The target was a putative uroporphyrin-III C-methyltransferase from Gammaproteobacteria, possibly a single domain of the full protein. The binder was an antibody Fv.

Target sequence: MIVCKRVYEDKDGYNEGYRVLVDKLWPRGVKKADFHYDEWNKAVAPSTELRKWFHETEDFAEFTQRYNKELEASPENWQSLLAIAKEKSLVLLYSGKDEQHNNAVVLKNFLEHRLSEIK

Starting antibody: VH: EVQLVQSGGDLVQPGGSLRLSCAVSGFKISEYEFTWVRQAPGRGLEWVSLIDSSGGTEYADSVKGRFTISRDNSKNTLYLQMNSLRVEDTAVYYCARDYDTFFQPYGLEYWGQGTLVTVSS VL: DIQMTQSPSALSASVGDRVTITCQASQDIIDFLNWYQQKPGKAPKLLIYDTDVLETGVPSRFSGGGSGTDFTFTISSLQPEDIATYYCHQGMDFSTTFGQGTKVELK

Structure prediction before any mutation:
Amino acid sequence: MIVCKRVYEDKDGYNEGYRVLVDKLWPRGVKKADFHYDEWNKAVAPSTELRKWFHETEDFAEFTQRYNKELEASPENWQSLLAIAKEKSLVLLYSGKDEQHNNAVVLKNFLEHRLSEIK
Amino acid sequence: EVQLVQSGGDLVQPGGSLRLSCAVSGFKISEYEFTWVRQAPGRGLEWVSLIDSSGGTEYADSVKGRFTISRDNSKNTLYLQMNSLRVEDTAVYYCARDYDTFFQPYGLEYWGQGTLVTVSS
Amino acid sequence: DIQMTQSPSALSASVGDRVTITCQASQDIIDFLNWYQQKPGKAPKLLIYDTDVLETGVPSRFSGGGSGTDFTFTISSLQPEDIATYYCHQGMDFSTTFGQGTKVELK
């Protein structure tokens, strides 16, 4: 089971599972000592160039296509996450305020598709 | 086209009040974080205040209790209300947008042109 | 607040020289370090964010580096238009703070 959880909405709750921060940048205002996570996977986050491009365009549909291609090109960045998701809950942590249109949601859908292909 | 157009700078006496405005075009201010930064003559940049997209605010210790950052989303305008002004508040004041690509801070990418506030008897 | 200590406060260099400015944070700010250029009478201009990422349209002679508490800003070959004051800036906390500035002048 793969879930996305916003870092700033997680202050009162704690989800069991493997908790992975999937943003390139550390969440502003969050101290490492105060934040529970198992892994910060900067490599699986959208590339700096894609982040800059999305900053300029705000086109989420095209962002989704380009991020999927980045993930397809670098399986080494997410293979371990796929393996974890087969055995236990995977929690994708992100900081953005749009809970429906963010990098974690795209990654979740990508990993779920890859899980369905293994069978 | 993104623009931050500032107004409201003036000469005021110590103890006086002034409200700075930052009129924004090219995007909705409700979706971003904003910062006021000031620069005393011949000095460096000093952070003053921040308002986040949820309306949360932060202030530098030197202005806390005297300055209030706010926004009016219907006018797409940011404000800095400055009360109990002191001579050391004399500076050029800038508003700036902090843009969160994927909802993370990105640095102060867009700046207003600056407005001078002079506090002098 | 996180204090940013920038060094040197001023420097003189010739066109073509390599210029290096350092910035030290009072506590770990990971990679949340930005660099701005400011010319007299103008608002600051963002050059570098996230320690080493160039803003769109910034020439490749500008670069940044470091991590944690110790950061650098480099102009590989100084040009006349690079004469300005440069500031580092931390975005780790909401109370974001700037270094004191480094004035770069022609020799």

The site combined a loop running from D23 to V30, a helical stretch bearing R51, F54 and H55, and a second loop around K97. It offered both greasy side chains and exposed charges. In the starting model, the light chain lay against L25 and W26, while CDR-H3 reached from R28 across to F54 and H55.

Antibody residues carry the prefix H: or L: for the heavy or light chain, and target residues have none. Numbering is sequential along each chain and follows no antibody scheme. All structures and effects on binding described here were computed, and none was measured. Each step was built on the incumbent, the best design up to that point, and compared with it.

## Step 1: L:I30Y

In CDR-L1, L:I30 rested against W26, K32 and W40. With L:I30Y on the binder, predicted binding went up, and the variant became the incumbent.

The tyrosine touched the same residues, so no new partner explained the gain. A broad aromatic ring may simply have covered the tryptophans and the aliphatic stem of the lysine better than isoleucine did.

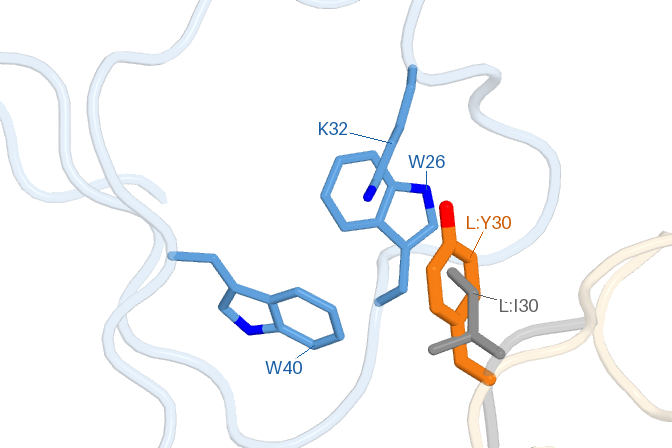
L:I30Y beside W26, K32 and W40, with the old side chain in gray, the new one in orange and target residues in blue. The close-ups each come from a single predicted structure, whose polar contacts are dashed; the text follows the consensus of the predictions, so the two can differ.

## Step 2: L:D31S + L:G91D

L:D31 formed a salt bridge with K42, and the backbone of L:G91 in CDR-L3 hydrogen-bonded to R28. For L:D31S + L:G91D, the model expected binding to fall, and the pair was dropped.

The variant could not be placed reliably on the target, so its contacts were unknown. Serine cannot form a salt bridge, and a side chain in place of glycine can crowd or reshape a loop, even when its charge suits a nearby arginine. Either substitution could have been responsible.

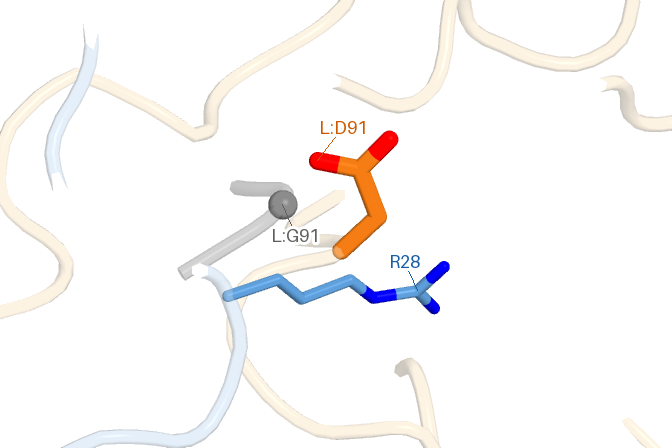
L:G91D, shown with R28 of the target.

## Step 3: H:Y99L

H:Y99, in CDR-H3, made a hydrogen bond to the backbone of S95. Incorporating H:Y99L was predicted to reduce affinity, so the incumbent stayed.

Again the binding arrangement was too uncertain to read. Leucine has no side-chain group for hydrogen bonding, which may have mattered in this particular background.

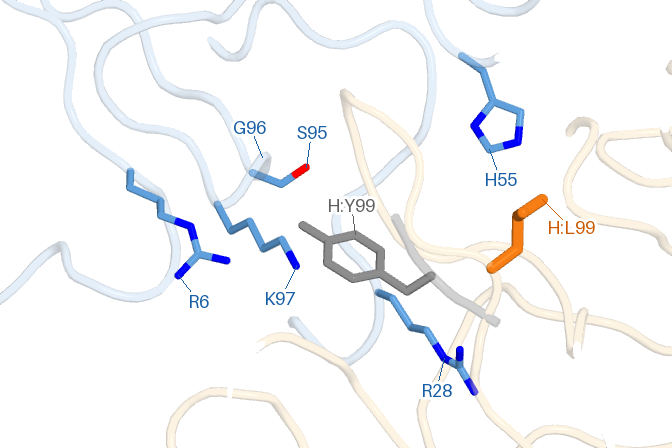
H:Y99L amid target residues including R28, H55, S95 and K97.

## Step 4: H:F102M + L:F32H

H:F102 sat against F54, F63, N102 and N103, while L:F32 in CDR-L1 touched L25. The H:F102M + L:F32H variant was modelled as a far better binder than the incumbent and replaced it.

The methionine contacted F54, F60, F63 and N102. The histidine stayed on L25 and added a hydrogen bond to the backbone of W26. Elsewhere, H:Q104 gained contact with P27 and a hydrogen bond to the R28 backbone, while the H:S30 backbone bond to K97 and the L:D31 salt bridge to K42 disappeared.

A flexible methionine plausibly fitted among the phenylalanines better than a rigid ring, and histidine offered a polar group while keeping a flat shape. Because the substitutions arrived together, neither could be given the credit.

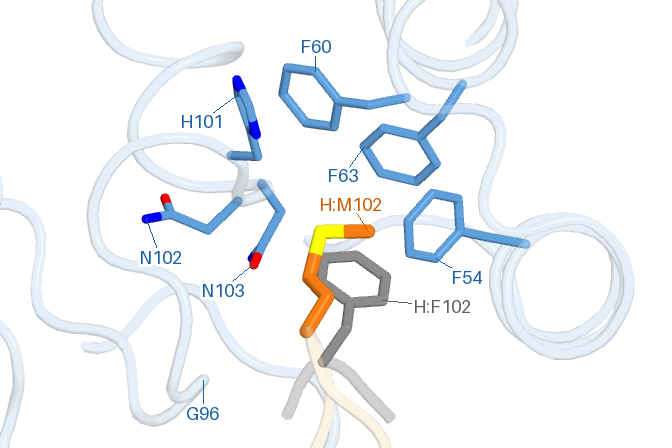
H:F102M with F54, F60, F63, N102 and neighboring target residues.

## Step 5: H:P105S

H:P105, in CDR-H3, leaned on R28. With H:P105S in place, predicted binding was stronger than for the incumbent, and the serine was carried forward.

It only grazed L25, and H:Q104 lost its contact with P27, so these contacts did not explain the gain. Removing proline's constraint on the backbone may have let the loop settle more comfortably.

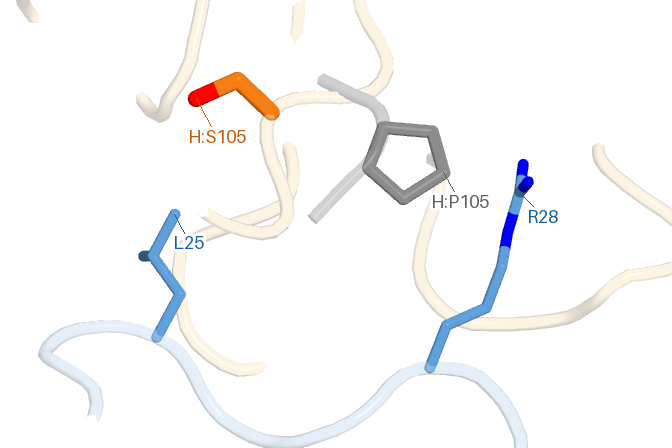
H:P105S near L25 and R28.

## Step 6: H:Q104I

The neighboring H:Q104 lay against L25 and S95. The takeaway for H:Q104I was that computed binding deteriorated, and the glutamine was retained.

Isoleucine made only glancing contact with L25 and R51. L:M92 gained contact with G29, but L:Y30 lost W40. The shorter, branched side chain probably lacked the reach of glutamine, as well as the amide that had hydrogen-bonded to the target in some earlier models.

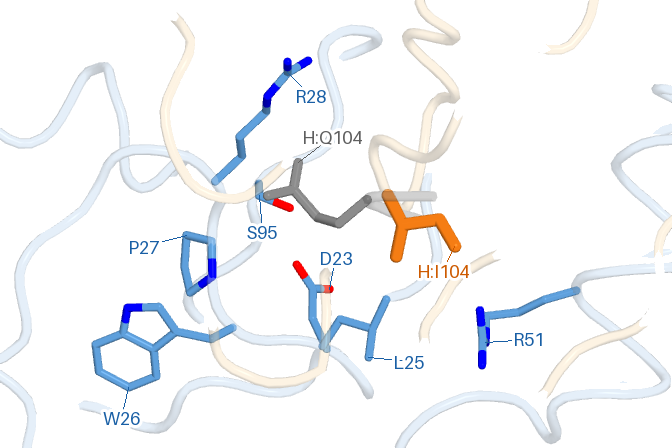
H:Q104I among target residues including D23, L25, R51 and S95.

## Step 7: H:F103T

H:F103, also in CDR-H3, contacted R51, F54 and F63. H:F103T left predicted binding flat and was not adopted.

Threonine gave up the aromatic partners but stayed against R51 and formed a backbone hydrogen bond to it, while H:Q104 picked up D23. These gains may have offset the lost ring contacts.

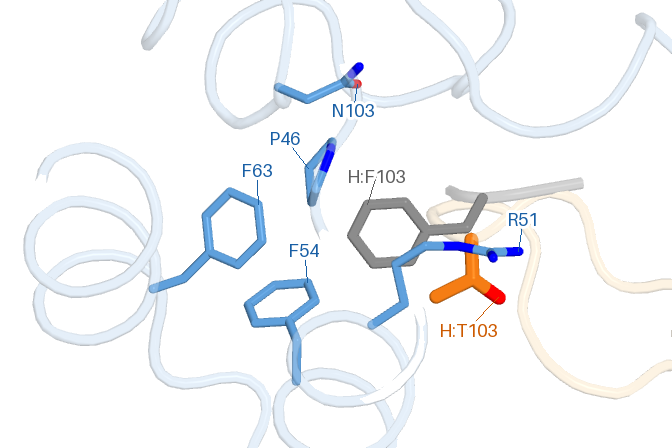
H:F103T with P46, R51, F54, F63 and N103.

## Step 8: H:Y106W

Farther along CDR-H3, H:Y106 rested on R28. For H:Y106W, the model expected binding to hold, and the incumbent was unchanged.

Tryptophan also rested on R28, and L:M92 gained contact with G29. Aromatic rings often pair well with arginine, but a larger ring apparently added nothing here.

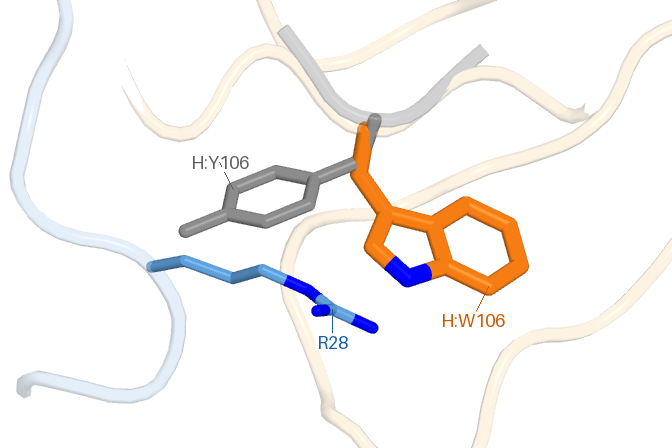
H:Y106W beside R28.

## Step 9: H:Y106K

H:Y106K exchanged the same tyrosine, still against R28, for a positively charged side chain. Incorporating it was not predicted to alter affinity appreciably, and it was set aside.

Lysine contacted H55 instead, perhaps steered away from the arginine by their like charges. The H:D98 salt bridge to R28 and the L:F94 contact with G29 were lost. The unchanged outcome suggested that the interface did not depend heavily on either.

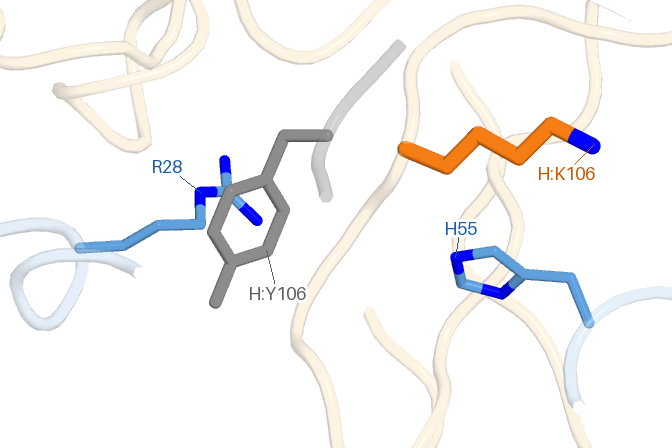
H:Y106K with R28 and H55.

## Step 10: H:Y99L + L:D31E

By now H:Y99 lay against H55 and hydrogen-bonded to it through its own backbone, while L:D31 only brushed L25. The H:Y99L + L:D31E variant was predicted to be a better binder than the incumbent, and both substitutions were carried forward.

Leucine kept the side-chain contact with H55. Glutamate settled against L25 and restored the salt bridge to K42, probably helped by its extra methylene. H:D98 lost its salt bridge to R28.

H:Y99L alone had lowered predicted binding in step 3, when the tyrosine bonded to S95. The glutamate may have outweighed a cost, or the intervening substitutions may have made leucine acceptable. This step could not separate those possibilities.

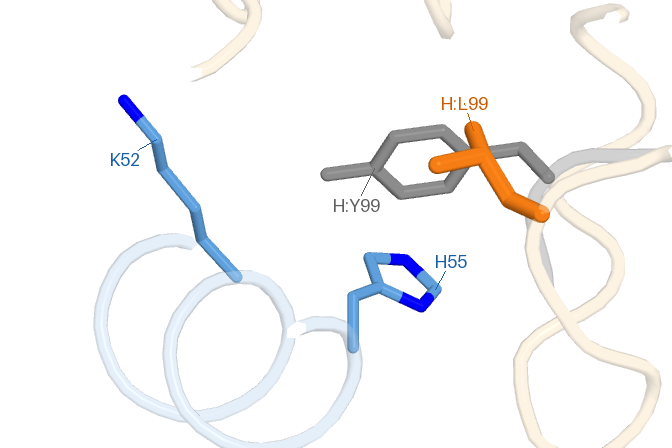
H:Y99L near K52 and H55.

## Step 11: H:D98S + H:T101M

In CDR-H3, H:D98 no longer had a consistent target partner, and H:T101 lightly touched G96 and K97. With H:D98S + H:T101M in place, modelled binding was about the same as for the incumbent, which was kept.

The serine found no partner either, and methionine only skimmed K97, although H:S53 gained a backbone hydrogen bond to that lysine. Both positions seemed too peripheral to matter much.

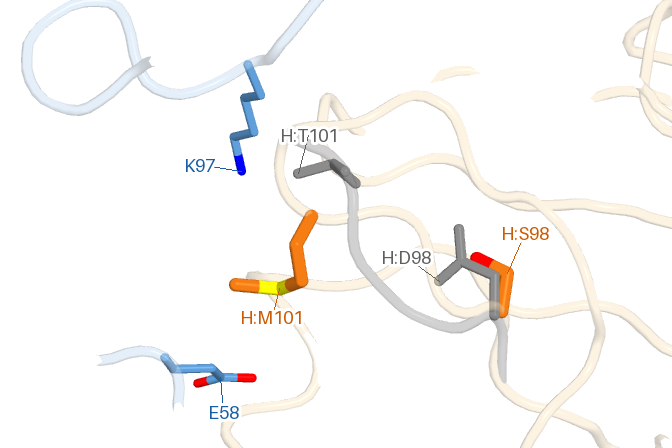
H:T101M + H:D98S, shown with E58 and K97.

## Step 12: H:Y106S

H:Y106S removed the ring that lay on R28. Here the takeaway was that predicted binding held steady, so the tyrosine remained.

Even serine touched R28. L:H32 gained contact with that arginine, and H:F103 lost N103. Evidently this position did not need an aromatic side chain in the models.

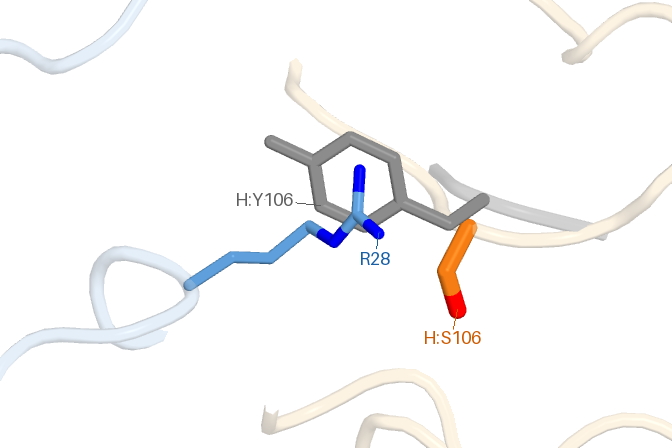
H:Y106S next to R28.

## Step 13: H:D100S

H:D100, in CDR-H3, sat against H55. With H:D100S on the binder, computed binding was level with the incumbent's, and the substitution was not kept.

Serine made only faint contact with H55, while L:V53 gained contact with K52. The aspartate had formed no salt bridge, which may explain why its charge was dispensable.

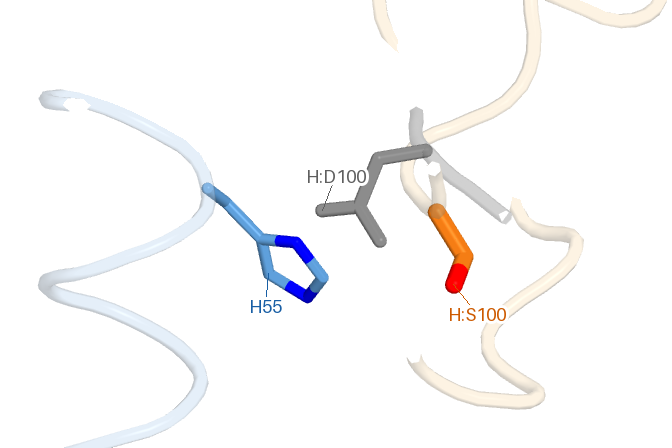
H:D100S beside H55.

## Step 14: H:D98S + H:Y106L

H:D98 still lacked a stable target contact, and H:Y106 still rested on R28. For H:D98S + H:Y106L, the model expected no real change in binding, and the incumbent stood.

The serine remained unengaged, and leucine took over the R28 contact. H:S53 gained a backbone hydrogen bond to K97, while H:F103 lost P46 and L:G91 lost its backbone bond to R28. The result fitted the tolerance already seen at both substituted positions.

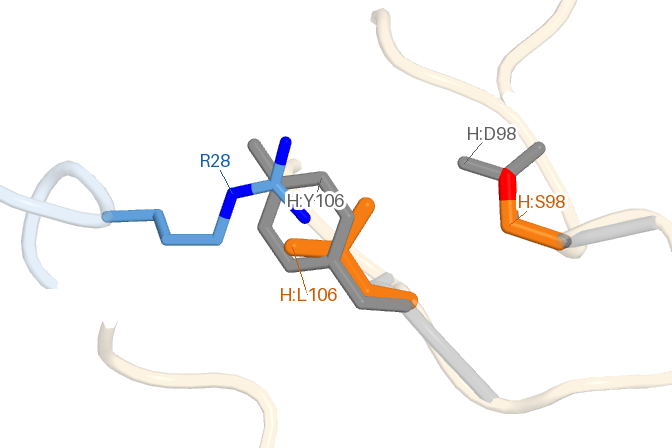
H:Y106L + H:D98S, shown with R28.

## Step 15: L:D50Y + L:V53A

In CDR-L2, L:D50 contacted L25 and L:V53 contacted T48. Incorporating L:D50Y + L:V53A was predicted to reduce affinity sharply, and the pair was rejected.

Tyrosine still touched L25, but alanine had no lasting contact with the target. In CDR-L1, L:Y30 lost W40 and L:E31 lost its salt bridge to K42. The bulky tyrosine may have nudged the light chain out of position, or the smaller alanine may have removed a support. Neither was tested alone.

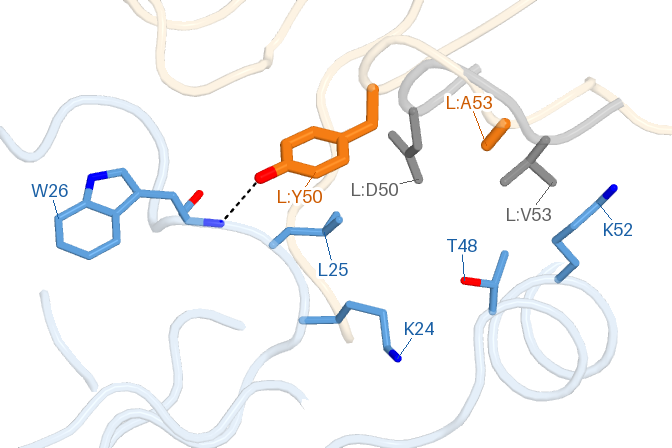
L:D50Y + L:V53A with K24, L25, W26, T48 and K52.

## The resulting design

The best design overall was the incumbent from step 10, carrying H:Y99L + H:F102M + H:P105S + L:I30Y + L:D31E + L:F32H. It was predicted to bind far better than the starting antibody, and its interface was modelled with confidence.

Final antibody: VH: EVQLVQSGGDLVQPGGSLRLSCAVSGFKISEYEFTWVRQAPGRGLEWVSLIDSSGGTEYADSVKGRFTISRDNSKNTLYLQMNSLRVEDTAVYYCARDLDTMFQSYGLEYWGQGTLVTVSS VL: DIQMTQSPSALSASVGDRVTITCQASQDIYEHLNWYQQKPGKAPKLLIYDTDVLETGVPSRFSGGGSGTDFTFTISSLQPEDIATYYCHQGMDFSTTFGQGTKVELK

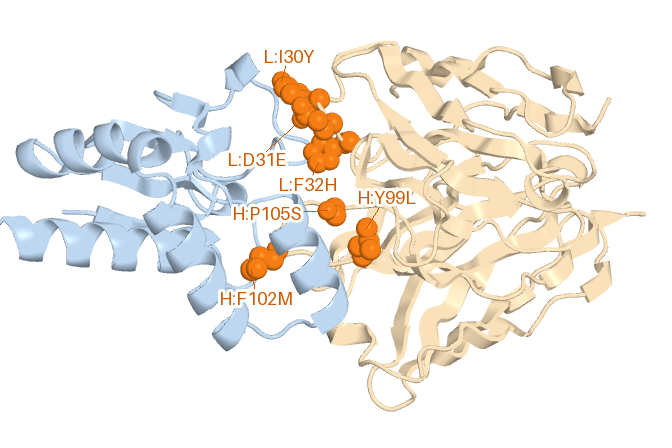
The whole final complex, with the target in pale blue, the binder in pale orange and the side chains that differ from the start as orange spheres.

## What this target wants from a binder

On the light chain, the predictions favored an aromatic ring at L:30 over W26 and W40. As parts of paired substitutions, they also favored an acid at L:31 long enough to reach K42, and a ring at L:32 able to touch L25 and hydrogen-bond to the W26 backbone.

In CDR-H3, they favored the long, polar glutamine at H:104 near D23, L25 and S95, and serine over proline at H:105, where it hydrogen-bonded to H55 in the final model. Flexible, hydrophobic methionine at H:102, against F54 and F63, was part of the largest predicted gain. Leucine at H:99, against H55, was favored only in the later background and together with L:E31.

R28 remained held by the H:E33 salt bridge and by L:F94, though neither position was varied. H:106 accepted aromatic, aliphatic, small and charged side chains, and the substitutions tried at H:98, H:100, H:101 and H:103 made little predicted difference.

The predictions argued against isoleucine at H:104, against L:D31S + L:G91D and, most strongly, against L:D50Y + L:V53A. They favored keeping glycine at L:91 and the original CDR-L2 as the cautious choice, preserving the light chain's fit around L25, W26, W40 and K42.